Nanobody variants against a DUF3291 domain-containing protein

The target was a DUF3291 domain-containing protein from Candidatus Marsarchaeota group 2: MVEKVVEVNGAARDEYFCVATFLPLRRWFDVIPFLLLTRRIERQLKRADGLLRYGLRTDFAKKSFWTISVWLNEGYMRGFVMGEPHSEAVRRFRSWSAPGAAFVEYRSKTGKMDWREAEALLKTPTFRYPRS

The starting nanobody, numbered sequentially rather than by an antibody scheme, was: QVQLQESGGGLVQPGGSLRLSCAASGFTFNDYYLSWVRQAPGEGREWVSYINIKDGKIYYARSVKGRFTIARDNVKNTLYLLMDSLKSDDTAVYYCARFKIYGYGAGLEQHWGQGTQVTVSS

Computed backbone of the complex, before any changes:
Amino acid sequence: MVEKVVEVNGAARDEYFCVATFLPLRRWFDVIPFLLLTRRIERQLKRADGLLRYGLRTDFAKKSFWTISVWLNEGYMRGFVMGEPHSEAVRRFRSWSAPGAAFVEYRSKTGKMDWREAEALLKTPTFRYPRS
Amino acid sequence: QVQLQESGGGLVQPGGSLRLSCAASGFTFNDYYLSWVRQAPGEGREWVSYINIKDGKIYYARSVKGRFTIARDNVKNTLYLLMDSLKSDDTAVYYCARFKIYGYGAGLEQHWGQGTQVTVSS
Repeated sequence: MVEKVVEVNGAARDEYFCVATFLPLRRWFDVIPFLLLTRRIERQLKRADGLLRYGLRTDFAKKSFWTISVWLNEGYMRGFVMGEPHSEAVRRFRSWSAPGAAFVEYRSKTGKMDWREAEALLKTPTFRYPRS
Repeated sequence: QVQLQESGGGLVQPGGSLRLSCAASGFTFNDYYLSWVRQAPGEGREWVSYINIKDGKIYYARSVKGRFTIARDNVKNTLYLLMDSLKSDDTAVYYCARFKIYGYGAGLEQHWGQGTQVTVSS
């Protein structure tokens, strides 16, 4: 299990908009292209308006990835999704995902990177991919 | 069918103004985002401004906030981008786009216009 957290902006708020994702992959040969695309998305994240911090947690043995991103508000997160490469990455992830891929949107008073909290919230996700 | 057609691009001097229009057809009110997204030479597409149709909230990228204004005419089903105080860094193809976004894009649907060129040259 490998965890990484990147601070982008230290602005304090009374409330934060957060997104957590669970991204299991079906096949081992998809891991390399997924990681290459993730590096491109990280460059997009580091320059994104309204992003405070993000984290990636990796379990390579299970081909499974978790993310958390912390935003000033929902609007900045939605704008980020519209830009490249993330807008193109969505199309590719559908073909790569294993059953159980999900994301959750939530508000946080602290904006802290809490992987156990994210896992608990992902049990009642905002969206769960249907089985293919 | 969803159709989006941009117009109003052109060549302008730094400090100048342009108004872009986007004629939209083929969809009904829903949880959509109506957006202007631009692509500068050699770069990926980046959002400029959008309206969340459901609640009417408007957002601007930091690089254009205070200079650009997005507006919508519901009767004409037209999206506008009023661009003031243009800089050379604003040179790009500007796309009108419709998005339906769930979370971090897991259920992303997108429809794009053909784009209109804006060139700011000194």

Every structure and binding outcome here was predicted from modeled complexes, not measured.

The first trial, Y50A+Y104K, seemed to leave predicted affinity far lower. In the parent sequence, CDR2's Tyr50 hydrogen-bonded to the target's Gly75 backbone and lay against its Arg78, Gly79 and Met82, while CDR3's Tyr104 sat among target residues including Val19, Met77 and Phe80. The variant could not be placed reliably. Losing the first ring, or bringing charge into the second one's largely nonpolar surroundings, may have been responsible.

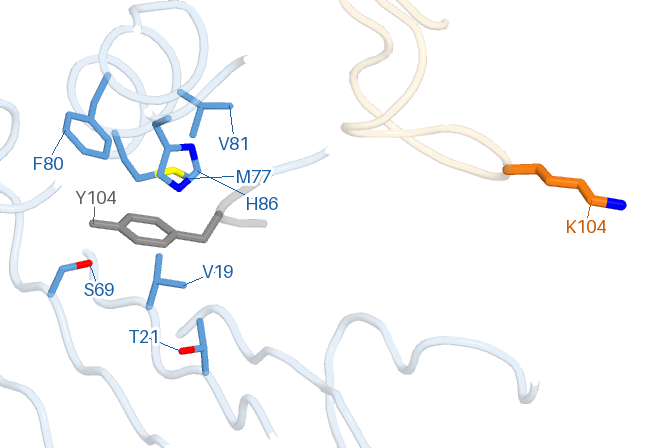
Y104K on the parent's pose, with the old side chain gray, the new one orange, and target residues including Val19, Met77 and Phe80 blue. The close-ups each come from a single predicted structure, whose polar contacts are dashed; some don't hold up in repeat predictions, and the text doesn't count them.

Next came G103H+L108M, and modeled binding held about steady. At CDR3 position 103, glycine's backbone hydrogen bonds to the target's Arg78 and Glu105 gave way to histidine resting on its Thr126 and Phe127. The binder's Met108 kept leucine's contacts with target Ser87 and Val90 but lost Val81. Gains and losses perhaps canceled, and the parent sequence stayed.

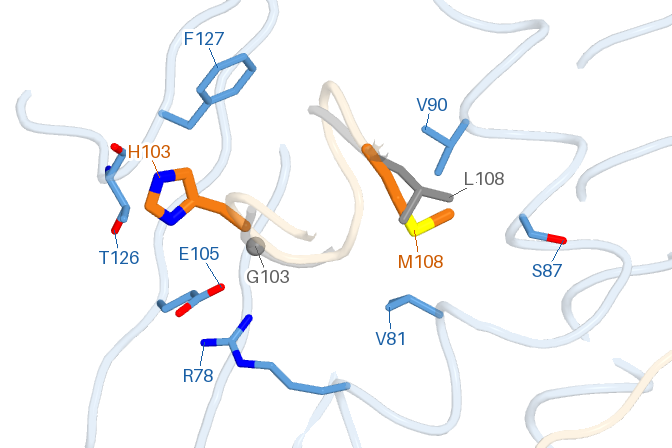
G103H+L108M, with target Arg78, Ser87, Val90, Glu105, Thr126 and Phe127.

For Y102D+A106G, the prediction was a looser binder than the parent sequence. In CDR3, Tyr102 had touched the target's Phe103, and Ala106 its Phe103, Phe127 and Tyr129. Aspartate only grazed target Phe127, and glycine made no lasting contact. The nanobody shifted, and framework Arg45 lost its hydrogen bonds to target Glu84. Neither mutation could be blamed alone.

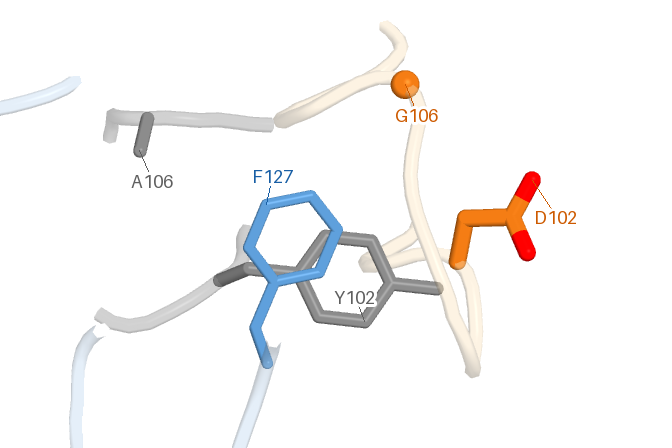
Y102D+A106G near target Phe127, with the parent laid onto the variant's pose.

Y50M was assessed alone, and its computed binding was far weaker. No dependable pose emerged. Methionine is hydrophobic, but has neither a hydroxyl for the target's Gly75 backbone nor a flat ring to lay along that helix, which suggested that greasiness was not enough here.

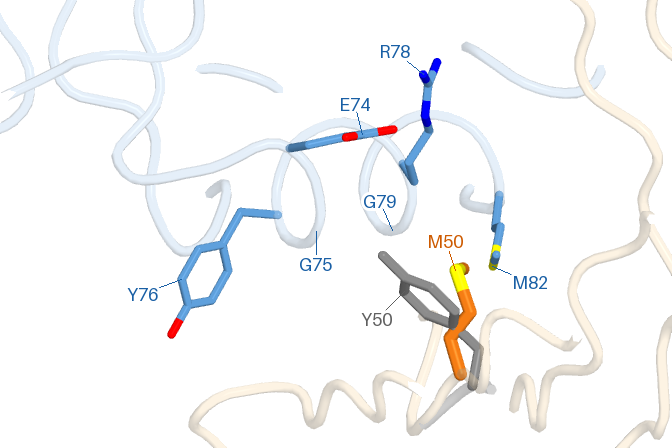
Y50M on the parent's pose, with target Gly75, Arg78, Gly79 and Met82.

Y50G appeared to leave predicted affinity lower. Glycine kept none of tyrosine's contacts, and the binder moved, its Asn52 gaining a hydrogen bond to target Glu74 while its Arg45 lost those to Glu84. This again pointed to the value of the tyrosine, although the contacts did not explain why glycine cost less than methionine.

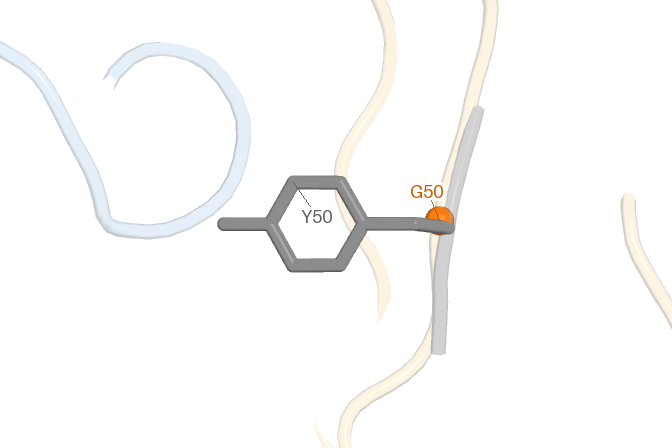
Y50G, with the parent laid onto the variant's pose.

F99M+A106G was tried, and binding dropped sharply in the model. In CDR3, Met99 retained phenylalanine's contact with target Met82 and added Arg78, while Gly106 gave up alanine's aromatic neighbors. The pose shifted, again breaking the hydrogen bonds to target Glu84. Since the third trial shared A106G, F99M looked a costlier partner for it than Y102D.

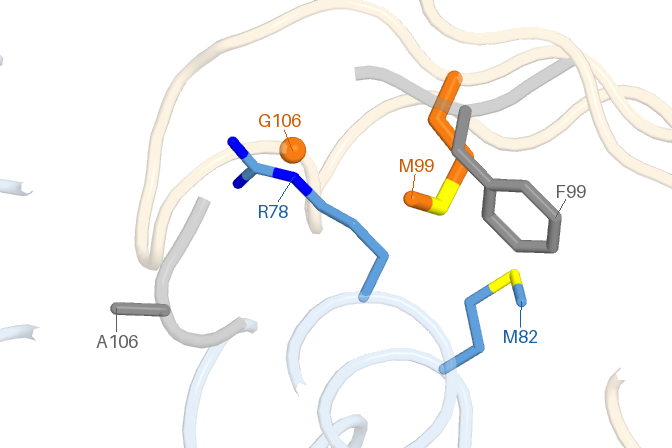
F99M+A106G near target Arg78 and Met82, with the parent laid onto the variant's pose.

Y33N+G105F gave a binder expected to be looser than the parent sequence. CDR1's Tyr33 had hydrogen-bonded to target Arg78 and leaned on Met82, whereas the shorter asparagine held neither. In CDR3, where Gly105 had only skimmed the surface, phenylalanine reached the target's Leu23, Ala89 and Phe93. That new packing apparently could not offset the losses, which included the binder's Arg45 letting go of target Glu84.

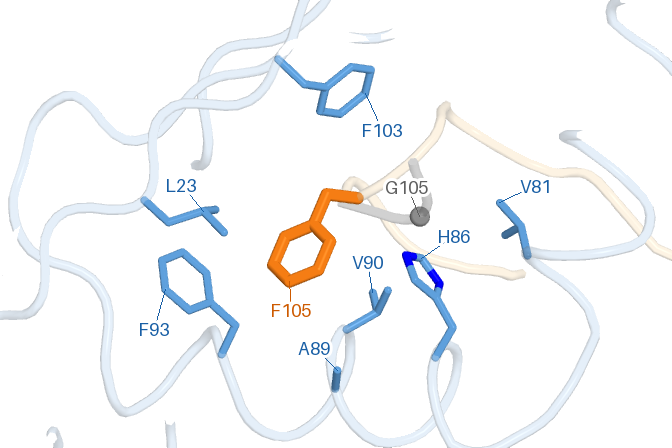
G105F, with target residues including Leu23, Ala89 and Phe93.

The next variant was Y59T, and its predicted binding was far weaker. CDR2's Tyr59 had rested on target Gly75, and with threonine the complex could not be modeled with confidence. A helical glycine leaves backbone exposed, which a broad ring can plausibly cover better than a short, branched side chain.

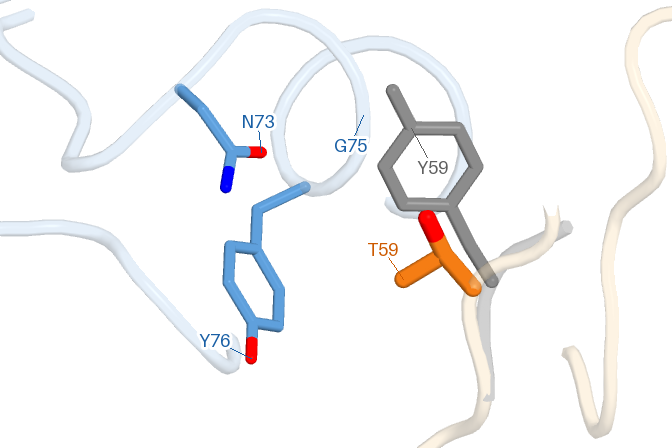
Y59T on the parent's pose, with target Asn73, Gly75 and Tyr76.

I53P+G105S seemed to leave predicted affinity higher. CDR2 position 53 had no stable target contact before or after. The binder's Ser105 went beyond glycine's glancing touches, meeting target Phe103 and hydrogen-bonding to Tyr129. Framework Trp47 gained target Tyr76, though hydrogen bonds to target Arg78 were lost. Serine's contacts or proline's stiffening of the loop might have helped, and both mutations entered the parent sequence.

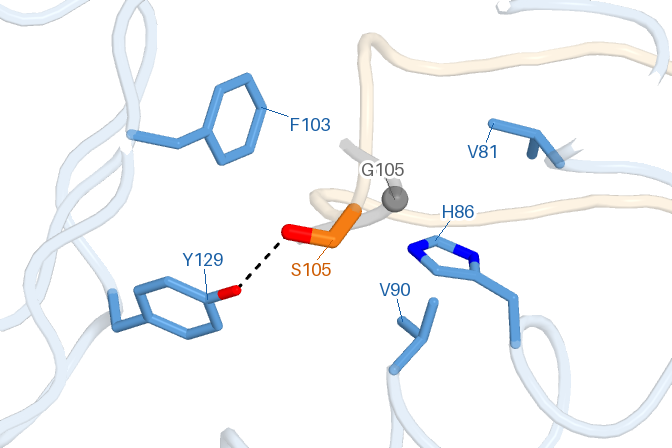
G105S, with target Val81, His86, Val90, Phe103 and Tyr129.

Then came Y59S+A106W, and modeled binding fell steeply. The pair removed the ring covering target Gly75 and put a very large side chain where alanine had fitted against target Phe103 and Phe127. No trustworthy pose resulted. Given Y59T, losing the tyrosine might have sufficed, so tryptophan's own effect remained unknown.

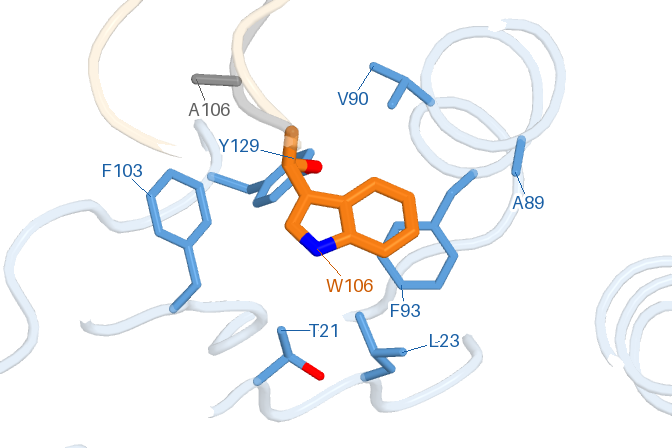
A106W, with target residues including Val90, Phe93, Phe103 and Tyr129.

For A106G+Q110I, the prediction was a tighter binder than the parent sequence. Glycine only brushed the target rings that alanine had contacted, but CDR3's Ile110 settled against target Ser87, which glutamine had scarcely reached. The binder's Arg45 also gained a salt bridge to target Glu84, and its Leu108 a contact with target Val90. A106G had accompanied two earlier declines, so isoleucine was a tempting explanation, but the background had changed too. Both mutations were carried forward.

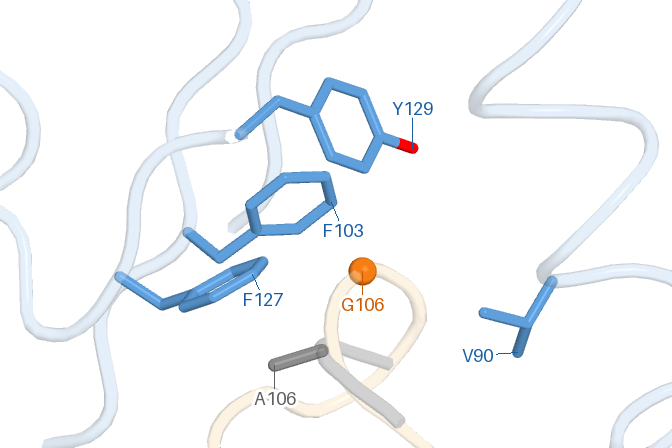
A106G, with target Val90, Phe103, Phe127 and Tyr129.

Y33Q+G106Y was assessed next, and its computed binding was far weaker than the new parent sequence's. The binder's Gln33 kept tyrosine's contact with target Arg78 but not Met82, and its Tyr106 lay against target Val81. The nanobody shifted and lost its hydrogen bonds to target Glu84. Thinner coverage of the methionine, added bulk in CDR3, or both could have accounted for this.

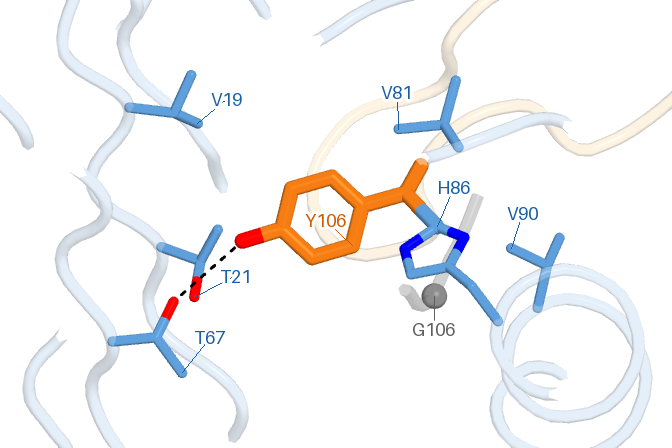
G106Y near target Val81, His86 and Val90, with the parent laid onto the variant's pose.

F99M+S105M appeared to leave predicted affinity much lower. The binder's Phe99 had contacted target Met82, and its Ser105 by now target Phe93. Without a reliable pose, there were no new contacts to inspect. F99M had featured in another large decline, hinting that a ring suited the target's methionine better, though it was never tested alone.

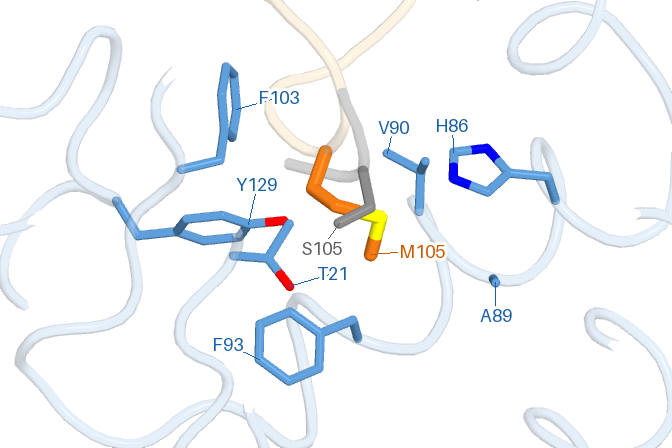
S105M, with target residues including His86, Val90, Phe93 and Phe103.

Y104A was tried, and binding rose in the model. Tyrosine had nestled against the target's Val19, Met77 and Phe80. Alanine instead met the target's strand residue Glu105 and formed a backbone hydrogen bond with it, while the binder's Trp47 regained target Met82. The smaller residue may have let the loop settle more comfortably, so a well-surrounded side chain was not necessarily a helpful one. Y104A joined the parent sequence.

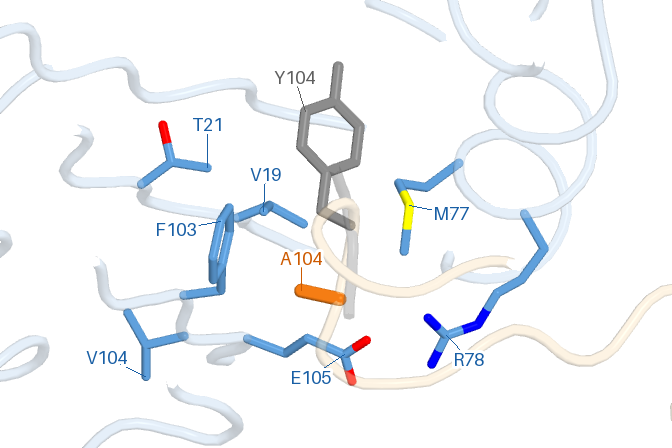
Y104A, with target residues including Val19, Met77 and Glu105.

Y59S+I101Y gave a binder expected to be far looser than the parent sequence. CDR3's Tyr101 added a hydrogen bond to the target's Arg78 backbone but lacked isoleucine's contact with Met82. The binder's Ser59 hardly reached target Gly75, and its Trp47 lost target Tyr76. The result matched the other replacements of Tyr59, leaving the share of I101Y unresolved.

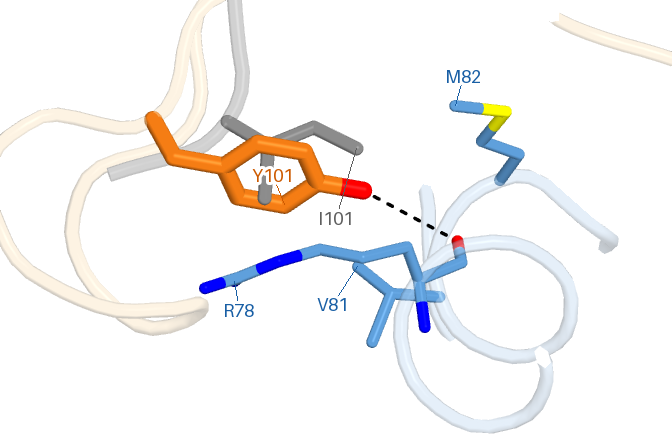
I101Y, with target Arg78, Val81 and Met82.

The variant Y50V+S105R had far weaker predicted binding than the parent sequence. Valine kept only a faint touch on target Gly75 where tyrosine had spanned the helix, and arginine reached target Arg94 where serine had made just passing contacts. The pose moved, and the hydrogen bonds to target Glu84 broke. Losing the binder's Tyr50 was a likely contributor, given the earlier single mutations.

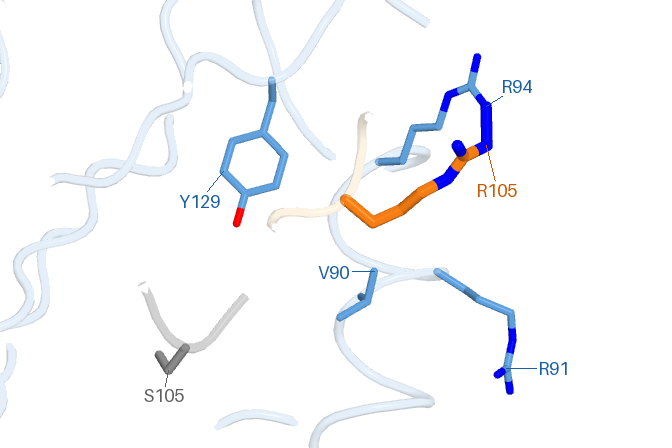
S105R near target Val90, Arg91, Arg94 and Tyr129, with the parent laid onto the variant's pose.

The best design overall carried I53P+Y104A+G105S+A106G+Q110I, had a confidently modeled interface, and was predicted to bind far better than the start: QVQLQESGGGLVQPGGSLRLSCAASGFTFNDYYLSWVRQAPGEGREWVSYINPKDGKIYYARSVKGRFTIARDNVKNTLYLLMDSLKSDDTAVYYCARFKIYGASGGLEIHWGQGTQVTVSS

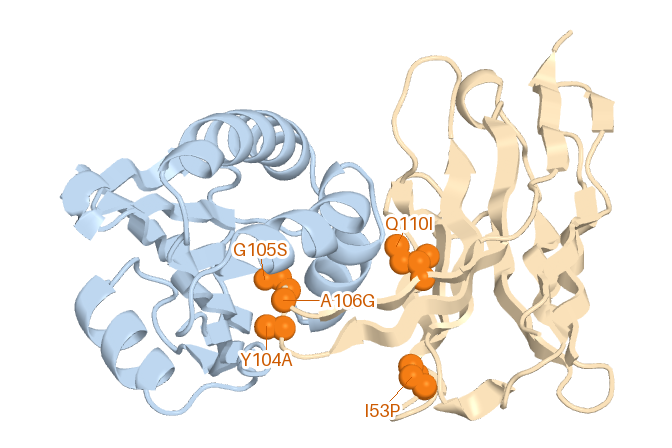
The final complex, with the target pale blue, the binder pale orange, and side chains that differ from the start as orange spheres.

Taken together, the predictions favored aromatic and hydrophobic cover for the target's helix from Gly75 to Met82. The clearest requirements were the binder's Tyr50, with its ring and hydrogen bond, and Tyr59, supported by Tyr33, Trp47, Phe99 and Ile101. Framework Arg45 and Arg62 supplied positive partners for the target's Glu84 and Asp49, though neither arginine was varied.

In CDR3, the predictions favored alanine at 104 and, on the evidence of paired mutations, small residues at 105 and 106, with aliphatic Leu108 and Ile110 against the target's Ser87. They argued against replacing either CDR2 tyrosine and, less certainly, against removing the binder's rings at 33 and 99 or adding bulk at 104 through 106. Every variant seen to lose the hydrogen bonds to target Glu84 was predicted to bind more weakly, whatever contacts it gained in return.